# Fitting an antibody to the helices of a DUF2249 protein

A glutamate stands on one helix of our target, a bacterial DUF2249 domain-containing protein, and both chains of the starting antibody Fv reach for it. They surround it with aromatic rings, hydrogen bonds and a salt bridge.

The target sequence: MSDTEQVLDVRNEPPFRRHELIFRTYQALQPGEGFLLVNDHDPKPLYYQFSAEHAGEFTWDYVETGPDVWRVRIGRTAP

The starting Fv: VH: EVQLQQSGAELVRPGASVKLSCTASGFIGTSSFMHWVKQRPEQGLEWIGRIFFLFGDTRYAPKFQDKATITADTSSNTAYLQLSSLTSEDTAVYYCTRYGLINNKLEFYWGQGTTLTVSS VL: DIQMTQTTSSLSASLGDRVTISCRASQDIKNYFNWYQQKPDGTVKLLIYYTSVLNSGVPSRFSGSGSGTDYSLTISNLEQEDIATYFCQQLKNYPRTFGGGTKVEIK

This is the structural model for those sequences.
């Protein structure tokens, strides 16, 4: 039995709530855990924010790169 | 446009405590971080710590763990830096700096600095 | 802590010169690296984040490059308003640390 990957689809959220939901989901992760972000545009600016605050502590893997749907696996590194 | 307004200059005696403030004028949301930086002419810039407005969690440089306390009031978009047991080594200019995502773009802001003088 | 070294504390250049400011980290910081400008009046601005990304509103004559432990800021055409002290910062590890600064003056 494999674990079900958590999916956070923010496409139906107003833009101002998307970042709050993403950070709340990230905050709840244990080391080694992650979630799949589903977005309607490239979240590269969010990557730069994670890089500024969480360098060495997070993972970021593009799974699908648009043009209509963007999927990024975001996680916390294992120690 | 967002500006960070810092509290005015402080002149205090050794052993006292002081609380500096930094208020954002404009919307930058709660998914943002406020950092504090110390500057002395001969020591350059030193990172003190930061707070994330959304959760209120903090991180400190080890040098400042027993010196500094960072808090925030999200309703007023204000962060505070409290410095305790002041010595002459705490005489410096203190900057707040905040950044967050606005319109899918990372935006950076710096306060004007607050001069703290610790003198007997 | 990761130590950031700007070996040049002060440099003089003529208007129109190409100026390069160097910064070295004590270990690989994987491009988690920023450049800041502090004007003589104390005003601080972010110029470059993540090694080479130009912050909004910063003139295109500024550019950043580097990898591993060696990073640089280039001003392609020095202007009077560029008189300032330039600080590097690593963001790879906590605590974040700054270089000692490089003051740029006009000859």
């Amino acid at each position: 039995m494999s674990d079900t990957e958590q999916v956070l689809d923010v496409r139906n959220e107003p833009p101002f709530r998307r970042h709050e939901l993403i950070f709340r989901t990230y905050q709840a992760l244990q080391p080694g855990e992650g979630f799949l972000l589903v977005n309607d545009h490239d979240p590269k600016p969010l990557y730069y924010q994670f890089s500024a605050e969480h360098a060495g502590e997070f993972t970021w893997d593009y799974v699908e790169t648009g043009p209509d749907v963007w999927r990024v696996r975001i996680g916390r590194t294992a120690p | 446009e967002v500006q960070l307004q810092q509290s005015g200059a402080e002149l205090v005696r050794p052993g006292a405590s002081v609380k500096l403030s930094c208020t954002a004028s404009g919307f930058i949301g709660t998914s943002s971080f406020m950092h504090w930086v110390k500057q002395r002419p001969e020591q350059g810039l030193e990172w003190i710590g930061r707070i994330f407005f959304l959760f209120g969690d903090t991180r400190y440089a080890p040098k400042f763990q027993d010196k500094a306390t960072i808090t925030a009031d999200t309703s007023s978009n204000t962060a505070y830096l409290q410095l305790s047991s002041l010595t002459s080594e705490d005489t410096a200019v203190y900057y707040c700096t905040r950044y967050g995502l606005i319109n899918n773009k990372l935006e950076f802001y710096w306060g004007q600095g607050t001069t703290l003088t610790v003198s007997s | 802590d990761i130590q950031m070294t700007q070996t040049t504390s002060s440099l003089s250049a003529s208007l129109g010169d190409r100026v390069t400011i160097s910064c070295r980290a004590s270990q690989d910081i994987k491009n988690y690296f920023n450049w800041y400008q502090q004007k003589p009046d104390g005003t601080v601005k972010l110029l470059i984040y993540y090694t080479s990304v130009l912050n909004s509103g910063v003139p295109s004559r500024f550019s950043g490059s580097g990898s591993g432990t060696d990073y640089s800021l280039t001003i392609s055409n020095l202007e009077q308003e560029d008189i300032a002290t330039y600080f590097c910062q690593q963001l790879k590890n906590y605590p974040r640390t700054f270089g000692g600064g490089t003051k740029v003056e006009i000859k």

That glutamate is E53. Binder residues are marked HC or LC for the heavy or light chain, and unmarked residues belong to the target. Numbering runs sequentially along each chain, without an antibody scheme. Each step makes one or more replacements in the baseline, the best design so far. Every structure and every change in binding here is computed, not measured.

## Step 1: HC T30Q + HC F33D

If HC T30Q + HC F33D is made, the binder is predicted to bind worse. HC T30 only grazes E20, while HC F33 lies against Q49 and E53. The variant cannot be placed reliably, so its contacts are unknown. An aspartate might repel E53, but neither replacement is tested alone. The baseline stays.

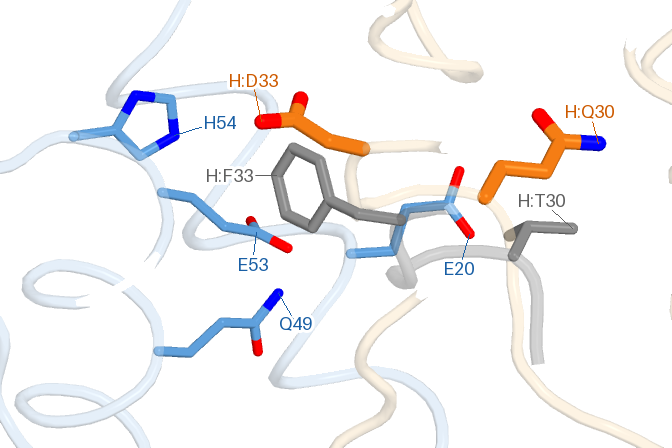
HC F33D and HC T30Q, with old side chains in gray, new ones in orange, and target E20, Q49, E53 and H54 in blue. In every panel, a dashed line is a polar contact in that particular model; a bond that most other predictions lack is treated as absent in the text.

## Step 2: HC S32K

For this binder, HC S32K greatly hinders predicted binding and is dropped. The serine just brushes Q49, and the lysine variant yields no trustworthy structure of the complex. A long, charged side chain may not fit this part of CDR-H1.

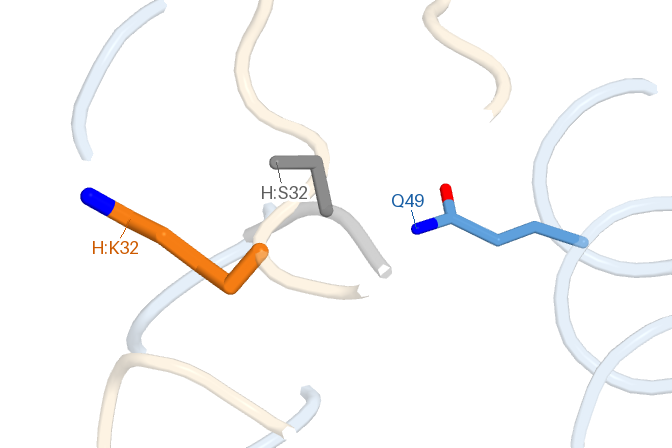
HC S32K beside target Q49.

## Step 3: HC F33Y + HC L101I

In simulations of the complex, the HC F33Y + HC L101I variant is predicted to bind more favorably than the baseline. Where HC F33 meets Q49 and E53, the tyrosine rests against F23, Q27, E53 and H54, with hydrogen bonds to Q27 and H54. HC I101 keeps the leucine's contacts with H19, P45 and L46 but lets go of Q49. Elsewhere, HC R50 loses its salt bridge to E53.

A ring tipped with a hydroxyl plausibly suits this partly aromatic, partly polar patch, though either replacement could supply the gain. Both enter the baseline.

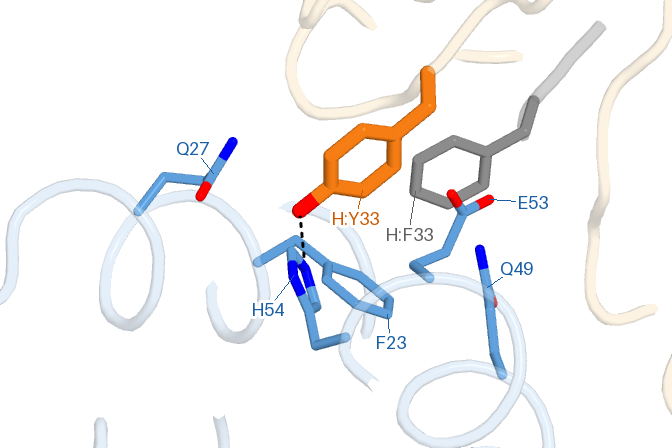
HC F33Y with target F23, Q27, Q49, E53 and H54.

## Step 4: HC G29S + LC R96L

With HC G29S + LC R96L, the binder is expected to bind far worse. HC G29 hardly reaches E20, whereas LC R96 hydrogen-bonds to the target backbone at A52 and E53. A leucine side chain cannot make those bonds, which may explain the loss, but the replacements come together and the variant's placement is uncertain. Neither is kept.

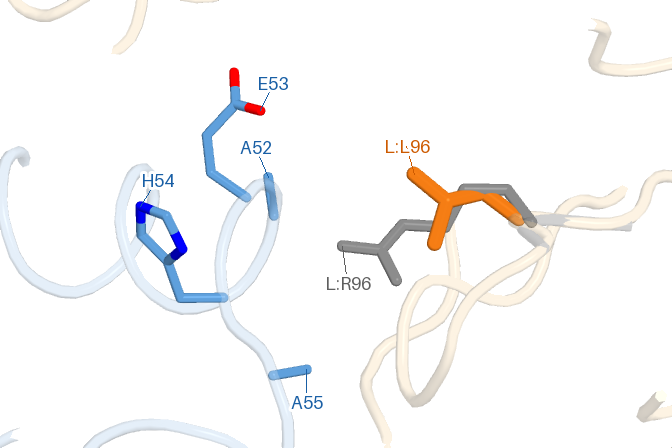
LC R96L, laid onto the earlier design's pose, with target A52, E53, H54 and A55.

## Step 5: HC F27K

HC F27K is roughly binding-neutral in the prediction. The phenylalanine skims E20, and the lysine finds no lasting partner, which suggests a peripheral position. The baseline keeps HC F27.

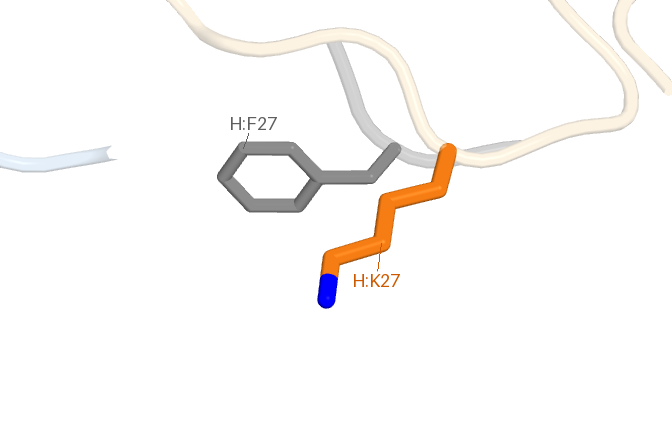
HC F27K, with the old binder laid onto the new pose and no target residue close enough to draw.

## Step 6: HC L106P

In the complex, the HC L106P variant is predicted to bind about as favorably as the baseline. The leucine sits against Y48 and Q49, while the proline touches P45. HC S31 and HC Y33 pick up contacts with Q49, perhaps making up the difference. The leucine stays.

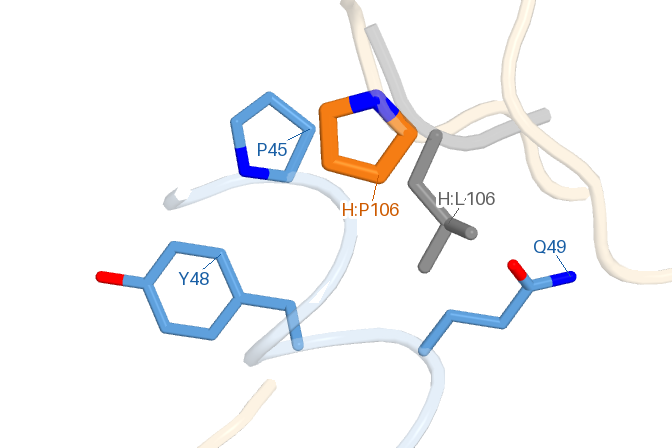
HC L106P with target P45, Y48 and Q49.

## Step 7: LC Y94S

If LC Y94S is made, the binder is predicted to bind about equally well. The tyrosine hydrogen-bonds to the backbone of E53, and the shorter serine makes no persistent contact. That bond appears dispensable, but the baseline is unchanged.

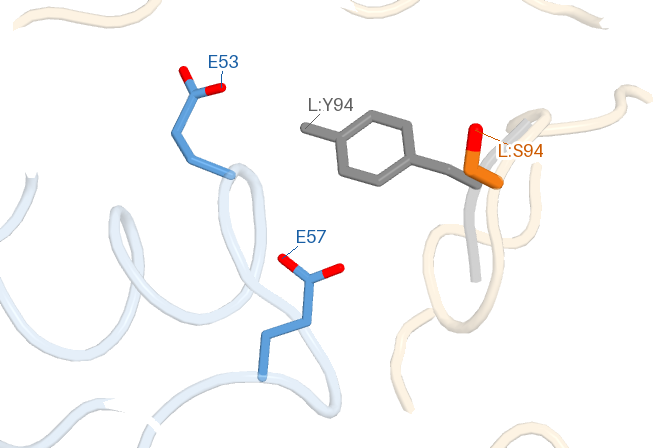
LC Y94S with target E53 and E57.

## Step 8: HC S31Y

For this binder, HC S31Y hinders modelled binding. The serine tucks against E20 and R24 and hydrogen-bonds to the E20 backbone. The tyrosine instead spreads across H19, E20 and F23, with a backbone hydrogen bond to Q49. Meanwhile HC Y33 loses its packing with Q27, HC F55 with A28, and HC Y99 with Q49. The extra bulk may nudge neighboring loops out of place, and the serine stays.

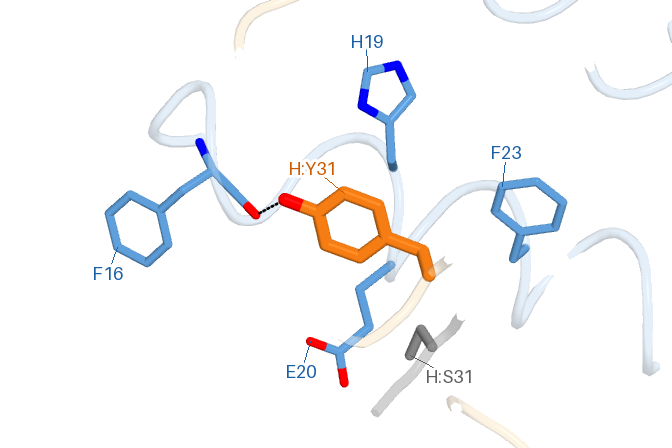
HC S31Y with target F16, H19, E20 and F23, the old binder laid onto the new pose.

## Step 9: HC G29L

The HC G29L variant is expected to bind about as favorably as the baseline and is not adopted. The glycine's faint contact with E20 gives way to leucine packing against F16, with no net benefit. Tolerance of a larger residue here hints that LC R96L is the costly replacement in step 4.

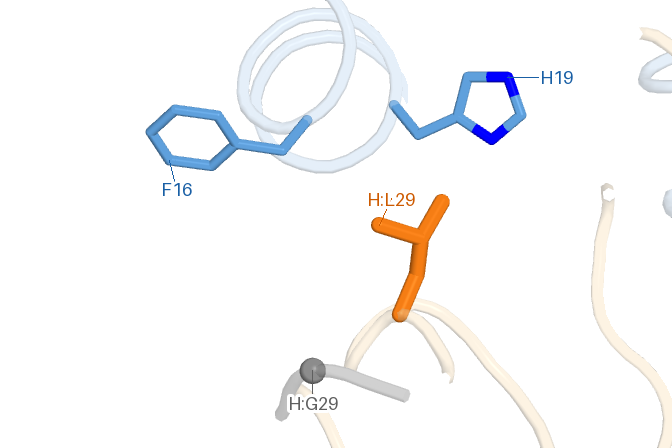
HC G29L with target F16 and H19, the old binder laid onto the new pose.

## Step 10: HC Y33N

Make HC Y33N, and the binder is expected to bind far worse. The tyrosine covers F23, Q27, E53 and H54 and hydrogen-bonds to Q27 and H54. Asparagine offers only a hydrogen bond to E53. A small polar group apparently cannot stand in for the ring's broad surface, so HC Y33 remains.

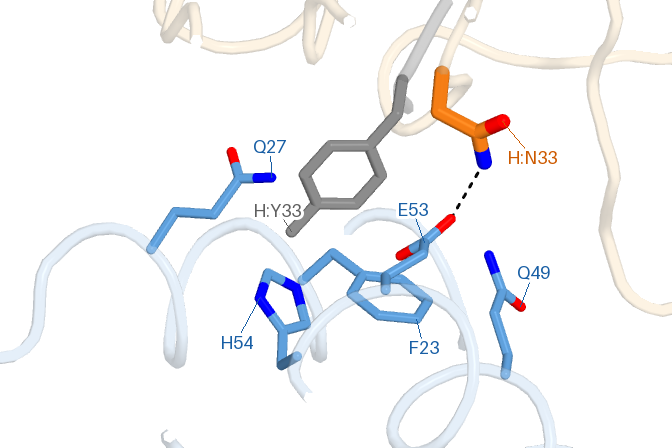
HC Y33N with target F23, Q27, Q49, E53 and H54.

## Step 11: HC M34S

For this binder, HC M34S greatly helps predicted binding and joins the baseline. Neither side chain has a stable contact with the target. Nearby, HC S31 trades packing against E20 for H19 and gains a backbone hydrogen bond to Q49. HC Y33 picks up Q49 while losing its F23 contact and its hydrogen bond to Q27.

Similar shifts bring no gain in step 9, so the contacts do not explain this result. The position usually faces into the antibody domain, and a smaller residue may let CDR-H1 settle differently.

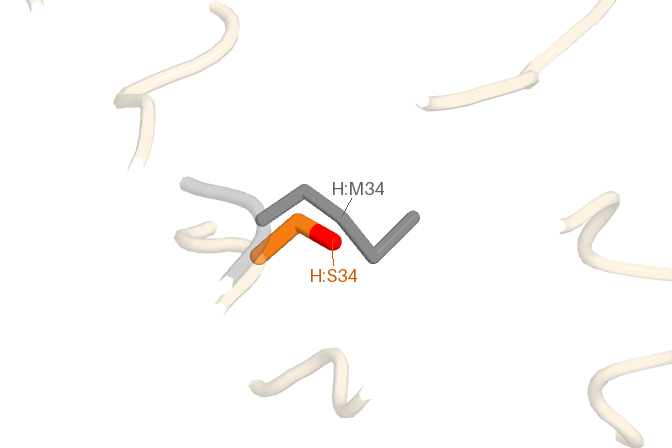
HC M34S, with the old binder laid onto the new pose and no target residue near enough to show.

## Step 12: HC L54S + HC N104F

In simulations, the HC L54S + HC N104F variant is predicted to bind far less favorably than the baseline. HC L54 leans on E20 and R24, and the serine holds neither. HC N104 touches H41 and P45 and hydrogen-bonds to H41, while the phenylalanine retains only packing against H41. Either loss could matter, and both replacements are discarded.

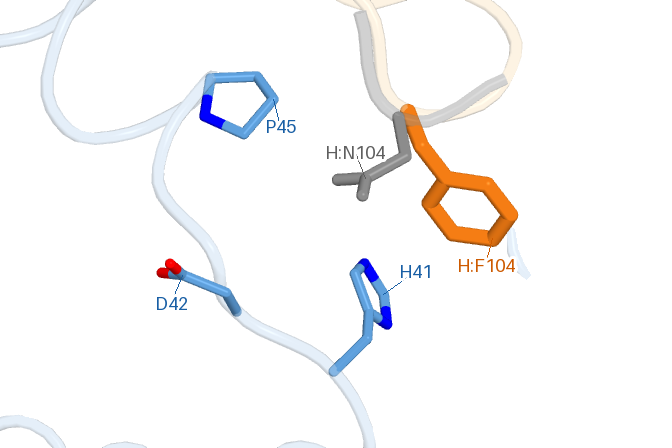
HC N104F with target H41, D42 and P45.

## Step 13: HC F55L

If HC F55L is made, the binder is predicted to bind worse. The phenylalanine spans F23, R24 and Q27. Leucine still meets R24 and Q27 but misses F23, suggesting that contact between the aromatic rings is valuable. HC F55 is retained.

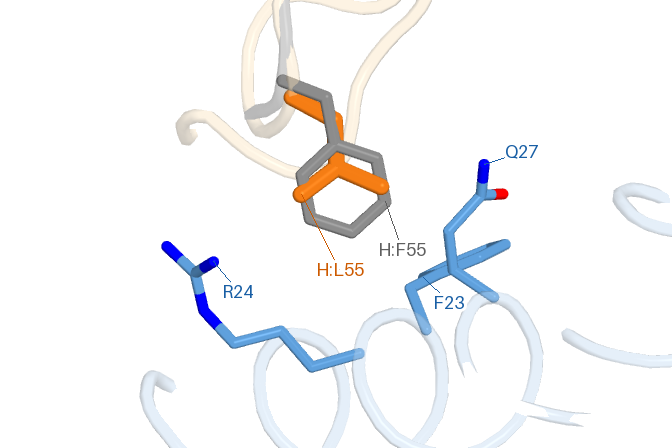
HC F55L with target F23, R24 and Q27.

## Step 14: HC Y99N

HC Y99N helps computed binding and is carried forward. The tyrosine presses against Q49, A52 and E53 and hydrogen-bonds to E53. Asparagine gives up that packing but hydrogen-bonds to both Q49 and E53, and HC Y33 regains F23. A compact amide, able to donate and accept hydrogen bonds, seems a better match for this polar stretch of helix.

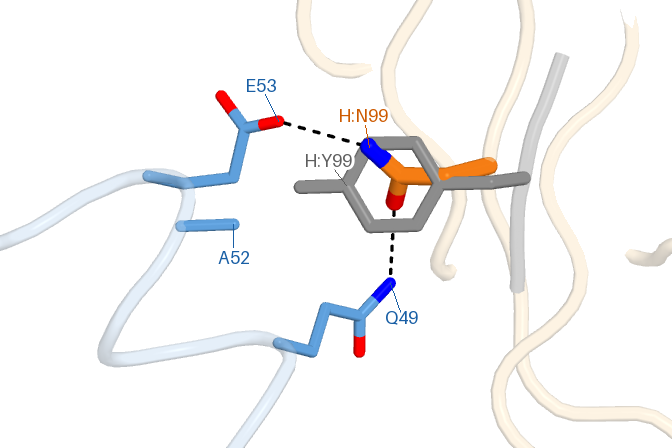
HC Y99N with target Q49, A52 and E53.

## Step 15: HC S31Y

This time built on the updated baseline, the HC S31Y variant is predicted to bind less favorably than that design. The serine now touches F23 and makes a backbone hydrogen bond to Q49. Tyrosine keeps both and adds H19 and E20, but HC L54 loses E20. As in step 8, the ring may gain its contacts at a neighbor's expense. The serine stays.

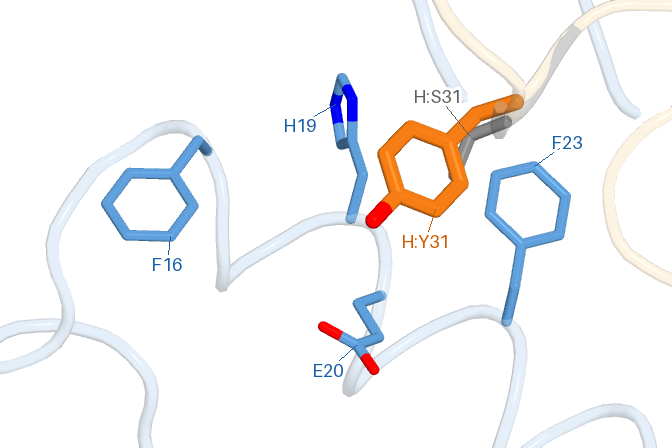
HC S31Y with target F16, H19, E20 and F23.

## Step 16: HC R59Y

With HC R59Y, the binder is expected to bind about equally well. The arginine's salt bridge to E57 disappears, and the tyrosine makes no steady contact in its place. The bridge may be worth little, or a regained hydrogen bond from HC S31 to the E20 backbone may offset it. The baseline keeps the arginine.

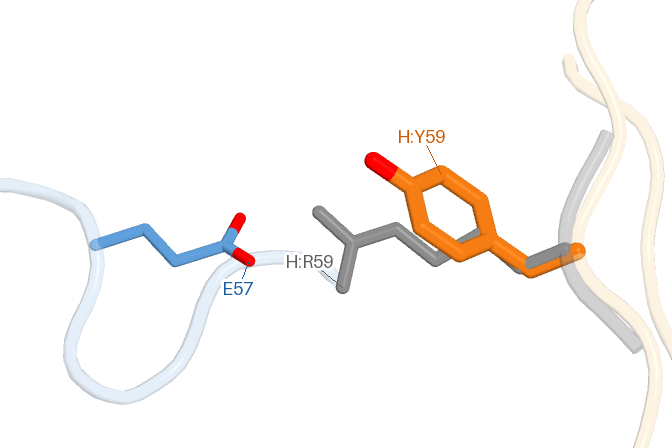
HC R59Y beside target E57.

## What this target wants

The best design is the baseline from step 14, carrying HC F33Y + HC M34S + HC Y99N + HC L101I. It is predicted to bind far better than the start, and its interface is modelled with confidence.

The final Fv: VH: EVQLQQSGAELVRPGASVKLSCTASGFIGTSSYSHWVKQRPEQGLEWIGRIFFLFGDTRYAPKFQDKATITADTSSNTAYLQLSSLTSEDTAVYYCTRNGIINNKLEFYWGQGTTLTVSS VL: DIQMTQTTSSLSASLGDRVTISCRASQDIKNYFNWYQQKPDGTVKLLIYYTSVLNSGVPSRFSGSGSGTDYSLTISNLEQEDIATYFCQQLKNYPRTFGGGTKVEIK

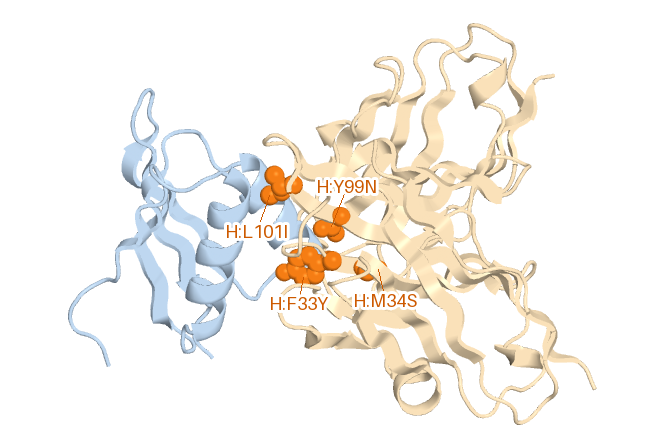
The final complex, with the target in pale blue, the binder in pale orange and side chains that differ from the start as orange spheres.

Around Q49 and E53, the predictions favor an aromatic ring at HC 33 and a compact hydrogen-bonding amide at HC 99. They also favor phenylalanine at HC 55 to reach F23, a small residue at HC 31, and serine over methionine at HC 34, just behind the interface. Paired replacements give weaker support for keeping nonpolar HC L54 against E20 and R24, polar HC N104 at H41, and LC R96 at the A52 backbone.

HC 27, 29, 59 and 106 and LC 94 each tolerate the replacement tested alone there. The predictions argue against adding bulk at HC 31, placing lysine at HC 32, or removing the rings at HC 33 and HC 55.